Interviewer: The target is the very short patch repair endonuclease from Bifidobacterium.

Target sequence: MLYALQVAGSQNKTTAEKSSYMEPLLSRLRSRLFRDGFRFRKYDDRYPGPPDIALPKYRIMIFVDPCLWHDRSECKRKAFPPEMLRIWQDAHATQWEETLEDRQRLVDEGWTVLSYWECRFCDNRRREKRLKAFLSDVRRAARLSRQ

Starting antibody Fv, numbered sequentially along each chain: VH: QVQLVQSGAEVKKPGSSVKVSCKASGGTFKNRILSWVRQAPGQGLEWMGWINIKNGSANYAQKFQGRVIITADESSNTAYMELNSLKSEDTAVYYCAKKVSERVERRGRGGREYEMIWGQGTMVTVSS VL: DIVLTQTPLSLPVSLGDQASISCRSSQSLLDFGGNTELHWYLQKPGQSPKLLIYKVSNRASGVPDRFSGSGSGTDFTLKISRVEAEDLGVYFCSQSTSFGITTFGAGTKLELK

Computed backbone of the complex, before any changes:
Amino acid sequence: MLYALQVAGSQNKTTAEKSSYMEPLLSRLRSRLFRDGFRFRKYDDRYPGPPDIALPKYRIMIFVDPCLWHDRSECKRKAFPPEMLRIWQDAHATQWEETLEDRQRLVDEGWTVLSYWECRFCDNRRREKRLKAFLSDVRRAARLSRQ
Amino acid sequence: QVQLVQSGAEVKKPGSSVKVSCKASGGTFKNRILSWVRQAPGQGLEWMGWINIKNGSANYAQKFQGRVIITADESSNTAYMELNSLKSEDTAVYYCAKKVSERVERRGRGGREYEMIWGQGTMVTVSS
Amino acid sequence: DIVLTQTPLSLPVSLGDQASISCRSSQSLLDFGGNTELHWYLQKPGQSPKLLIYKVSNRASGVPDRFSGSGSGTDFTLKISRVEAEDLGVYFCSQSTSFGITTFGAGTKLELK
Repeated sequence: MLYALQVAGSQNKTTAEKSSYMEPLLSRLRSRLFRDGFRFRKYDDRYPGPPDIALPKYRIMIFVDPCLWHDRSECKRKAFPPEMLRIWQDAHATQWEETLEDRQRLVDEGWTVLSYWECRFCDNRRREKRLKAFLSDVRRAARLSRQ
Repeated sequence: QVQLVQSGAEVKKPGSSVKVSCKASGGTFKNRILSWVRQAPGQGLEWMGWINIKNGSANYAQKFQGRVIITADESSNTAYMELNSLKSEDTAVYYCAKKVSERVERRGRGGREYEMIWGQGTMVTVSS
Repeated sequence: DIVLTQTPLSLPVSLGDQASISCRSSQSLLDFGGNTELHWYLQKPGQSPKLLIYKVSNRASGVPDRFSGSGSGTDFTLKISRVEAEDLGVYFCSQSTSFGITTFGAGTKLELK
């Protein structure tokens, strides 16, 4: 399913914005954070990562991650062919390892690092519940940072 | 600081094979991906494939599929490229290359700078 | 395969001139992560290629700020604000797909008039 969505996006004539399916997901998360009262910076390259969303007031860094990296048994979008998954992971392994190192550096510097998997947007019936759960995690982290 | 050191020049007959080595010197392989690129005399660069040196998985350019075998030995920090059924148009300099990154610190913040480390090249001449 | 077309193939200059090199791809290079894996290399005579610019506009380690890259989608440009003798050689653009499939442009030779 993830592979099919990626391929379907590439068939449109205007490919630049439409082939970048992560930006609509990020925009949705940012809008919800804003409505929840959070103010943030996008792609702040002053920090390791850089994070997709930075909440400096609360020392929180948020990453939205491609589901091709997490445990496939937990991912509802299992349609990606195994051989293509291996090739994709090998091609992106360096970047993935670098972001993991950068996130550990953020943790070592006292930041709370939160991750939100792209597949959490796939099920329209569960999308709102998952966003509410994530926002609860963000609010919890924000409360702890103020202590 | 890390250098890629390749095996020496070779002269081969058509129909034979060549195996070029690429060894990391002055460090170990940090990144997993190592690429092979060739350049015929007076010509441009041509990507042949890459390998994940941790798990041995390789991916080849379609042009070389079936003729090239890329392998690695992580314990010796060495990668290999074997090209079979050589023809005169395979006369080229063969390079190994890998991307490396270094964090550049700026007053409690950081970004990454990237560099490509290339081997010195191995001339392979295919002639009768 | 994605084809990269460089223009010009030869660029005669005087030292101190501004130089501009174009790379055009047969299809958009914007990947699904919002990245564009378009890179520029310089190869001096008798040397291995050296990375100048990665991901369109980021200078590699040790590359002077007279080098700049720009572009999006299918059209990309490398500029040198004031050409120095050490800048002479052949410039290549390259791209890598989401699956690591890599192609190169044919090269642009920057040479003295």

Designer: Every structure and every shift in binding here comes from computation, not measurement.

Interviewer: The first edit is heavy R32P, in CDR-H1, where the arginine forms a salt bridge with target Glu97. What happens?

Designer: It is predicted to be advantageous and becomes the running best. The pose shifts, proline rests against target Ala93 and Glu97, and heavy Lys30 gains a salt bridge to target Glu101. That new pairing may offset the lost one, while proline may steady the loop.

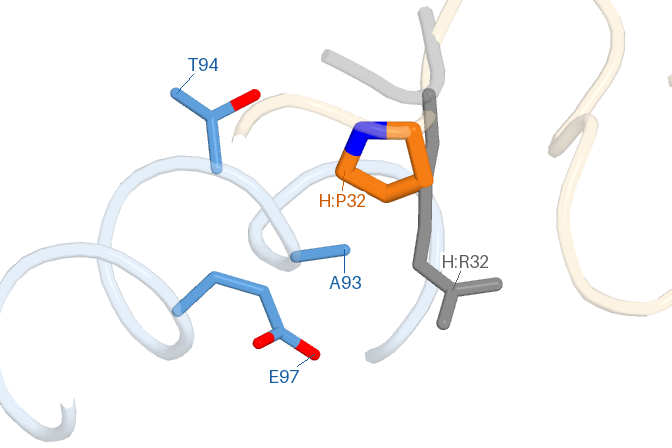
Heavy R32P near target Ala93, Thr94 and Glu97, with the old side chain gray, the new one orange and target residues blue. These views use one predicted model apiece and draw its polar contacts as dashes; only those that persist from model to model count as bonds in the text.

Interviewer: And light S98D? This CDR-L3 serine only grazes target Trp88, Ala91 and His92.

Designer: The prediction is damaging. In a shifted pose, aspartate just brushes target Gln6. Its charge may lack a partner here, though such faint contacts explain little.

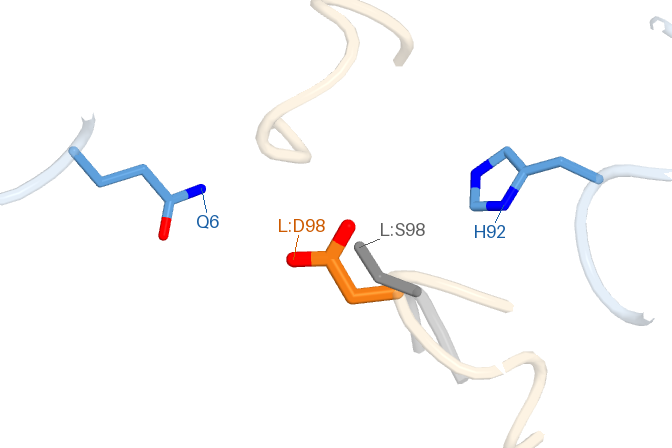
Light S98D with target Gln6 and His92.

Interviewer: What about heavy S57E/light S98N? Heavy Ser57, in CDR-H2, hydrogen-bonds to target Asp90, and light Ser98 has those same faint contacts.

Designer: This pair is predicted to be severely damaging, with no reliable binding arrangement. Glutamate could repel target Asp90, but the light edit may contribute too.

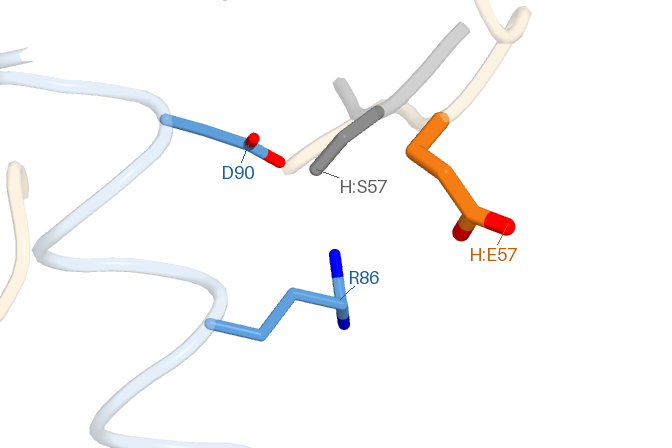
Heavy S57E with target Arg86 and Asp90.

Interviewer: Next is heavy A58E/light N35E. The CDR-H2 alanine has no consistent target contact, and the CDR-L1 asparagine skims target Thr15.

Designer: Heavy damage is predicted, and the pose becomes uncertain. The old contacts don't explain it, although two extra negative charges might suit this acidic surface poorly.

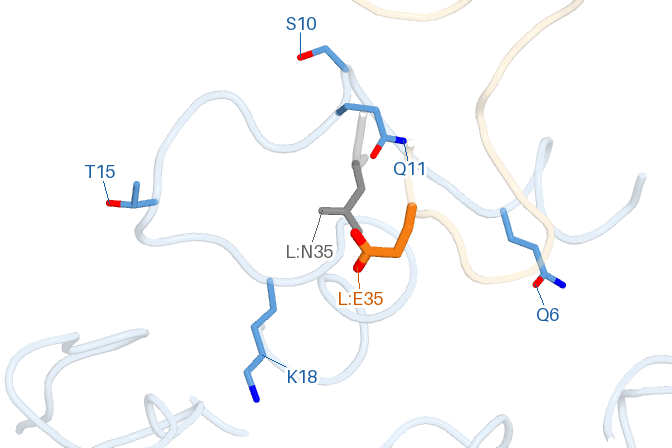
Light N35E near target Gln6, Thr15 and Lys18.

Interviewer: How does heavy P32L/light F32I fare? The proline touches target Ala93 and Glu97, while the CDR-L1 phenylalanine lies against target Met1, Leu2, Tyr3 and Tyr21.

Designer: It is predicted to be damaging. As the pose moves, isoleucine meets target Leu68 and Trp88, but leucine finds no lasting contact, and heavy Arg103 leaves target Pro48. Losing either ring could be responsible.

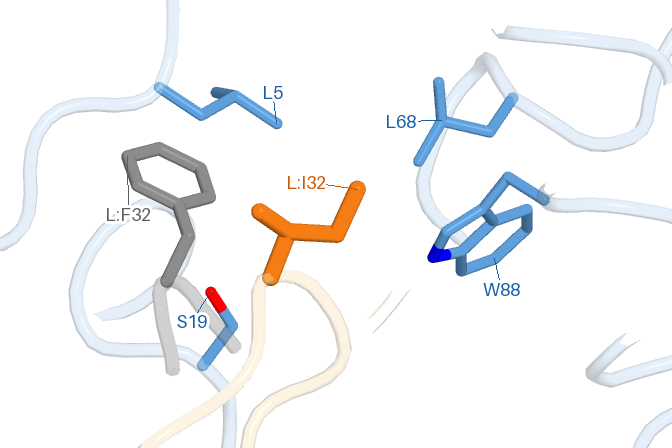
Light F32I near target Leu68 and Trp88, with the old binder laid onto the new pose.

Interviewer: Take heavy P32T/S101D. Proline again starts against target Ala93 and Glu97, and the CDR-H3 serine hydrogen-bonds to target Glu98.

Designer: No dependable pose emerges from this variant, which is predicted to be very damaging. Aspartate would probably face a like charge at target Glu98, and threonine lacks proline's backbone constraint.

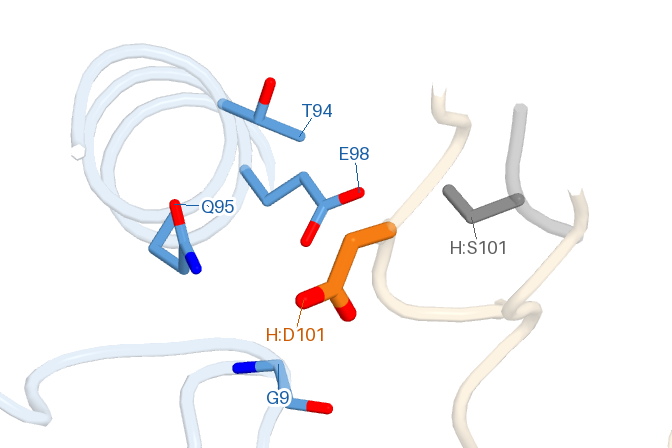
Heavy S101D near target Thr94, Gln95 and Glu98, laid onto the earlier design's pose.

Interviewer: What of heavy R103K/light K55R? The CDR-H3 arginine touches target Pro48, pairs with target Asp102 and crowds the similarly charged target Arg105. The CDR-L2 lysine hardly reaches target Gln95.

Designer: Both edits preserve charge, yet together they are predicted to be strongly damaging, leaving the placement unresolved. Shape may matter, but the contacts offer no clear cause.

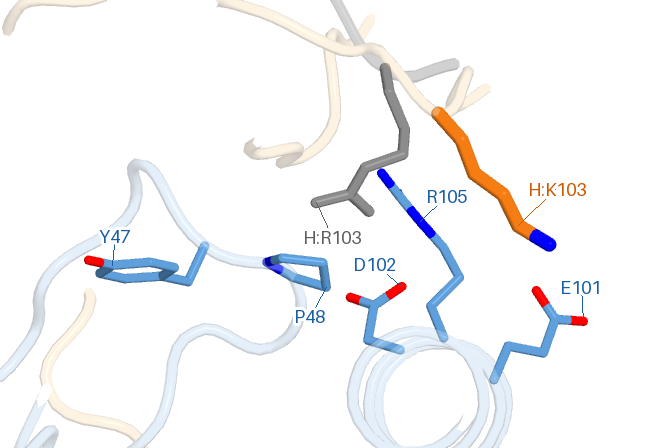
Heavy R103K with target Pro48, Asp102 and Arg105.

Interviewer: Then comes heavy S57W/light V56T. The serine bonds to target Asp90, and the CDR-L2 valine makes no regular target contact.

Designer: The predicted effect is highly damaging, with no trustworthy pose. Tryptophan may be too bulky to replace that small hydrogen-bond donor, though the light edit cannot be excluded.

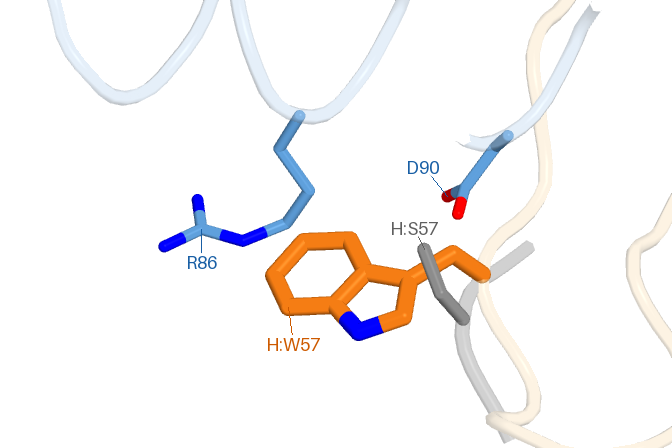
Heavy S57W with target Arg86 and Asp90.

Interviewer: And heavy S57N/light G33L? The serine has its bond to target Asp90, while the CDR-L1 glycine lightly touches target Glu17 through Ser20.

Designer: This is predicted to be advantageous, so both edits join the running best. Asparagine keeps the hydrogen bond. In an adjusted pose, leucine nestles against target Tyr21 and Trp88, and light Phe32 picks up target Leu68. Added hydrophobic burial is a plausible reason, but neither edit is isolated.

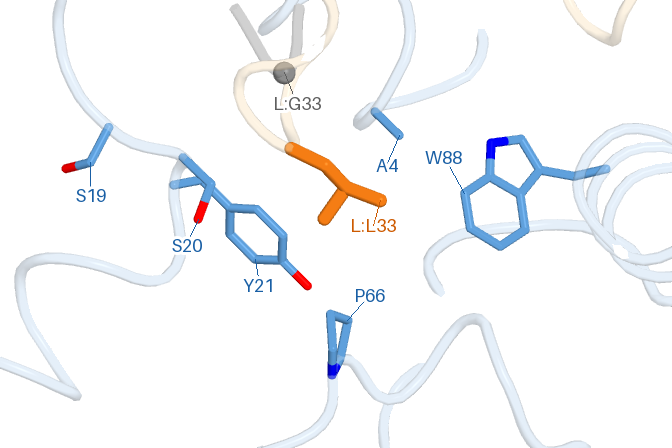
Light G33L near target Ala4, Tyr21 and Trp88.

Interviewer: Consider heavy K30H/W50E. The CDR-H1 lysine pairs with target Glu101, and the CDR-H2 tryptophan covers target Ile87, Asp90 and Ala91.

Designer: They are predicted to be badly damaging, and the complex has no well-defined arrangement. Mostly neutral histidine probably gives up the salt bridge, while glutamate would trade a broad aromatic face for negative charge beside target Asp90.

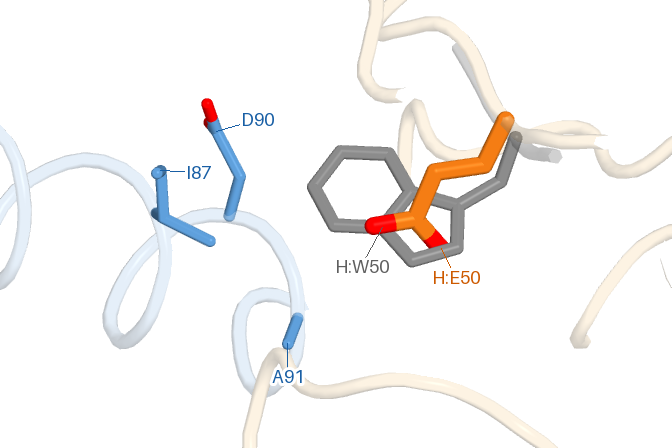
Heavy W50E near target Ile87, Asp90 and Ala91, laid onto the earlier design's pose.

Interviewer: What does heavy N31R/I33L do? Both lie in CDR-H1, where asparagine hydrogen-bonds to target Thr94 and isoleucine grazes target Asp90.

Designer: The pair, predicted to be advantageous, enters the running best. Arginine lies along target Thr94, Glu97 and Glu98, forming salt bridges with target Glu97 and Glu101. Leucine meets target Ala91, and heavy Pro32 adds target Thr94. A long positive side chain seems suited to this acidic helix, though leucine's fit may also help.

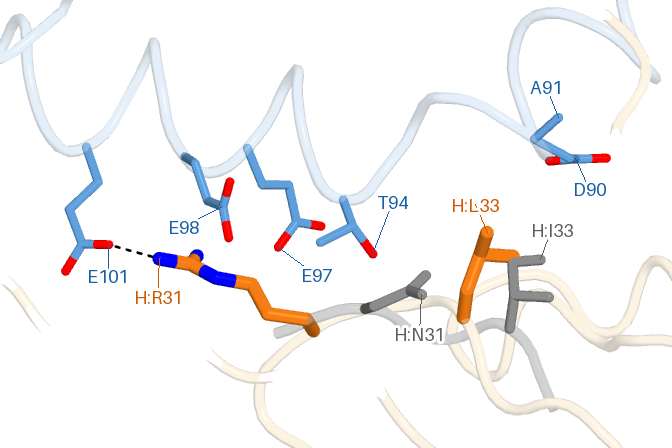
Heavy N31R/I33L with target Ala91, Thr94, Glu97 and Glu101.

Interviewer: How about heavy W50N/N55R, in CDR-H2? The tryptophan sits on target Ile87, Asp90 and Ala91, and the asparagine hydrogen-bonds to that aspartate.

Designer: Here the prediction is severely damaging, without a credible pose. Asparagine probably cannot replace tryptophan's surface, and arginine may fit poorly despite its complementary charge.

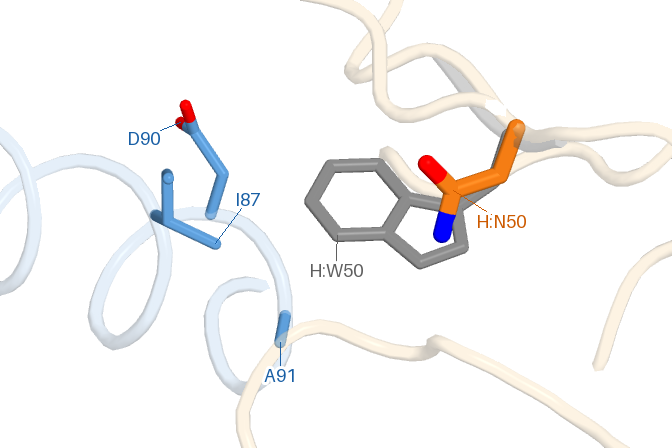
Heavy W50N near target Ile87, Asp90 and Ala91, laid onto the earlier design's pose.

Interviewer: Now heavy R103L/G110Y, in CDR-H3. The arginine touches target Pro48 and Arg105 and pairs with target Asp102. The glycine shares a backbone hydrogen bond with target Asp45.

Designer: These are predicted to be advantageous and carry forward into the running best. The pose shifts, and leucine retains target Pro48. Tyrosine keeps the backbone bond while spreading across target Arg46, Tyr47, Pro48 and Arg105. Heavy Arg109 gains a salt bridge to target Asp45, and light Leu33 reaches target Leu68. Broader packing and less repulsion may outweigh the lost salt bridges from heavy Arg103 to target Asp102 and from heavy Arg112 to target Glu101.

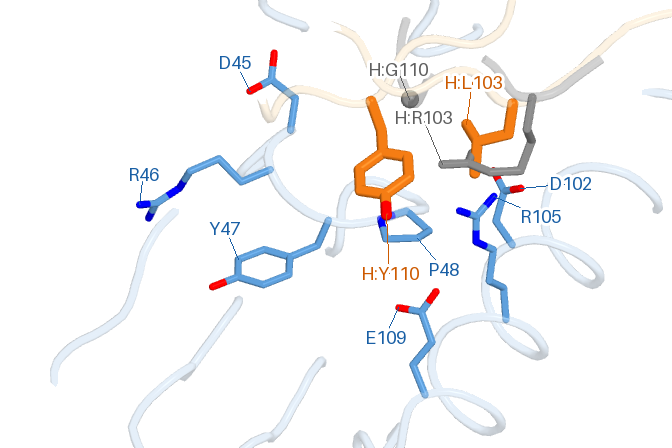
Heavy R103L/G110Y near target Asp45, Tyr47, Pro48 and Arg105, with the old binder laid onto the new pose.

Interviewer: And heavy L103G/Y114P, in the same loop? The leucine contacts target Pro48, while the tyrosine leans on target Glu98 and hydrogen-bonds to it.

Designer: That variant is predicted to be very damaging. The pose moves, and neither new residue holds a target contact. Both edits remove interacting side chains and could also reshape the loop.

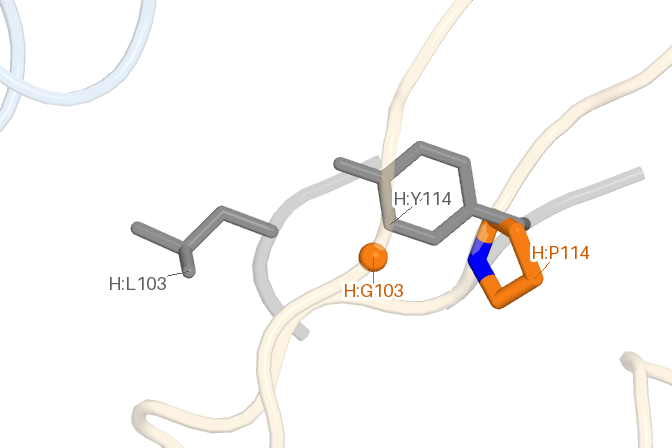
Heavy L103G/Y114P, with the old binder laid onto the new pose and no target residue close enough to draw.

Interviewer: Which design comes out best overall?

Designer: The one combining heavy N31R/R32P/I33L/S57N/R103L/G110Y with light G33L. It is predicted to bind far better than the start, through a confidently modelled interface.

Its sequence is: VH: QVQLVQSGAEVKKPGSSVKVSCKASGGTFKRPLLSWVRQAPGQGLEWMGWINIKNGNANYAQKFQGRVIITADESSNTAYMELNSLKSEDTAVYYCAKKVSELVERRGRYGREYEMIWGQGTMVTVSS VL: DIVLTQTPLSLPVSLGDQASISCRSSQSLLDFLGNTELHWYLQKPGQSPKLLIYKVSNRASGVPDRFSGSGSGTDFTLKISRVEAEDLGVYFCSQSTSFGITTFGAGTKLELK

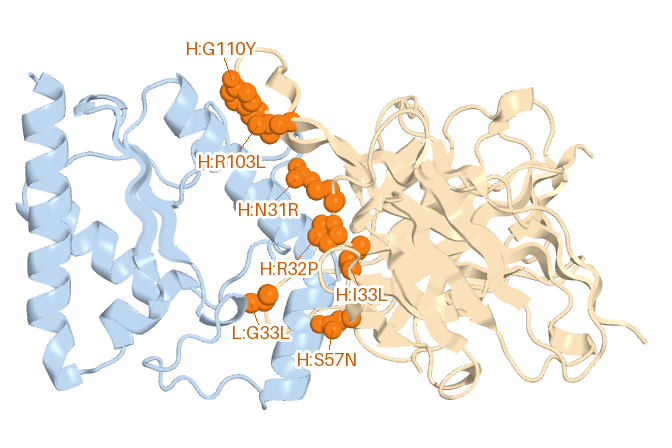
The whole final complex, with the target pale blue, the binder pale orange and side chains that differ from the start as orange spheres.

Interviewer: So what does this target want from a binder?

Designer: The predictions favor positive side chains along its acidic helix: heavy Lys30, Arg31, Lys54 and Arg112 pair with target Glu97, Glu101 and Asp102. They favor neutral hydrogen-bond donors too, with heavy Asn52, Asn55 and Asn57 around target Asp90, and heavy Ser101 and Tyr114 at target Glu98.

Elsewhere they favor nonpolar and aromatic packing. Heavy Pro32, Leu33 and Trp50 cover the helix from target Ile87 to Thr94. Light Phe32, Leu33 and Phe99 share the patch around target Leu68, Phe80 and Trp88. Heavy Leu103 and Tyr110 meet the loop at target Pro48, with heavy Arg109 pairing with target Asp45.

They argue against adding acidic residues, placing great bulk at heavy position 57, or giving up heavy Pro32, Trp50 or Tyr114. Most of those warnings come from paired edits, so each position's share remains uncertain.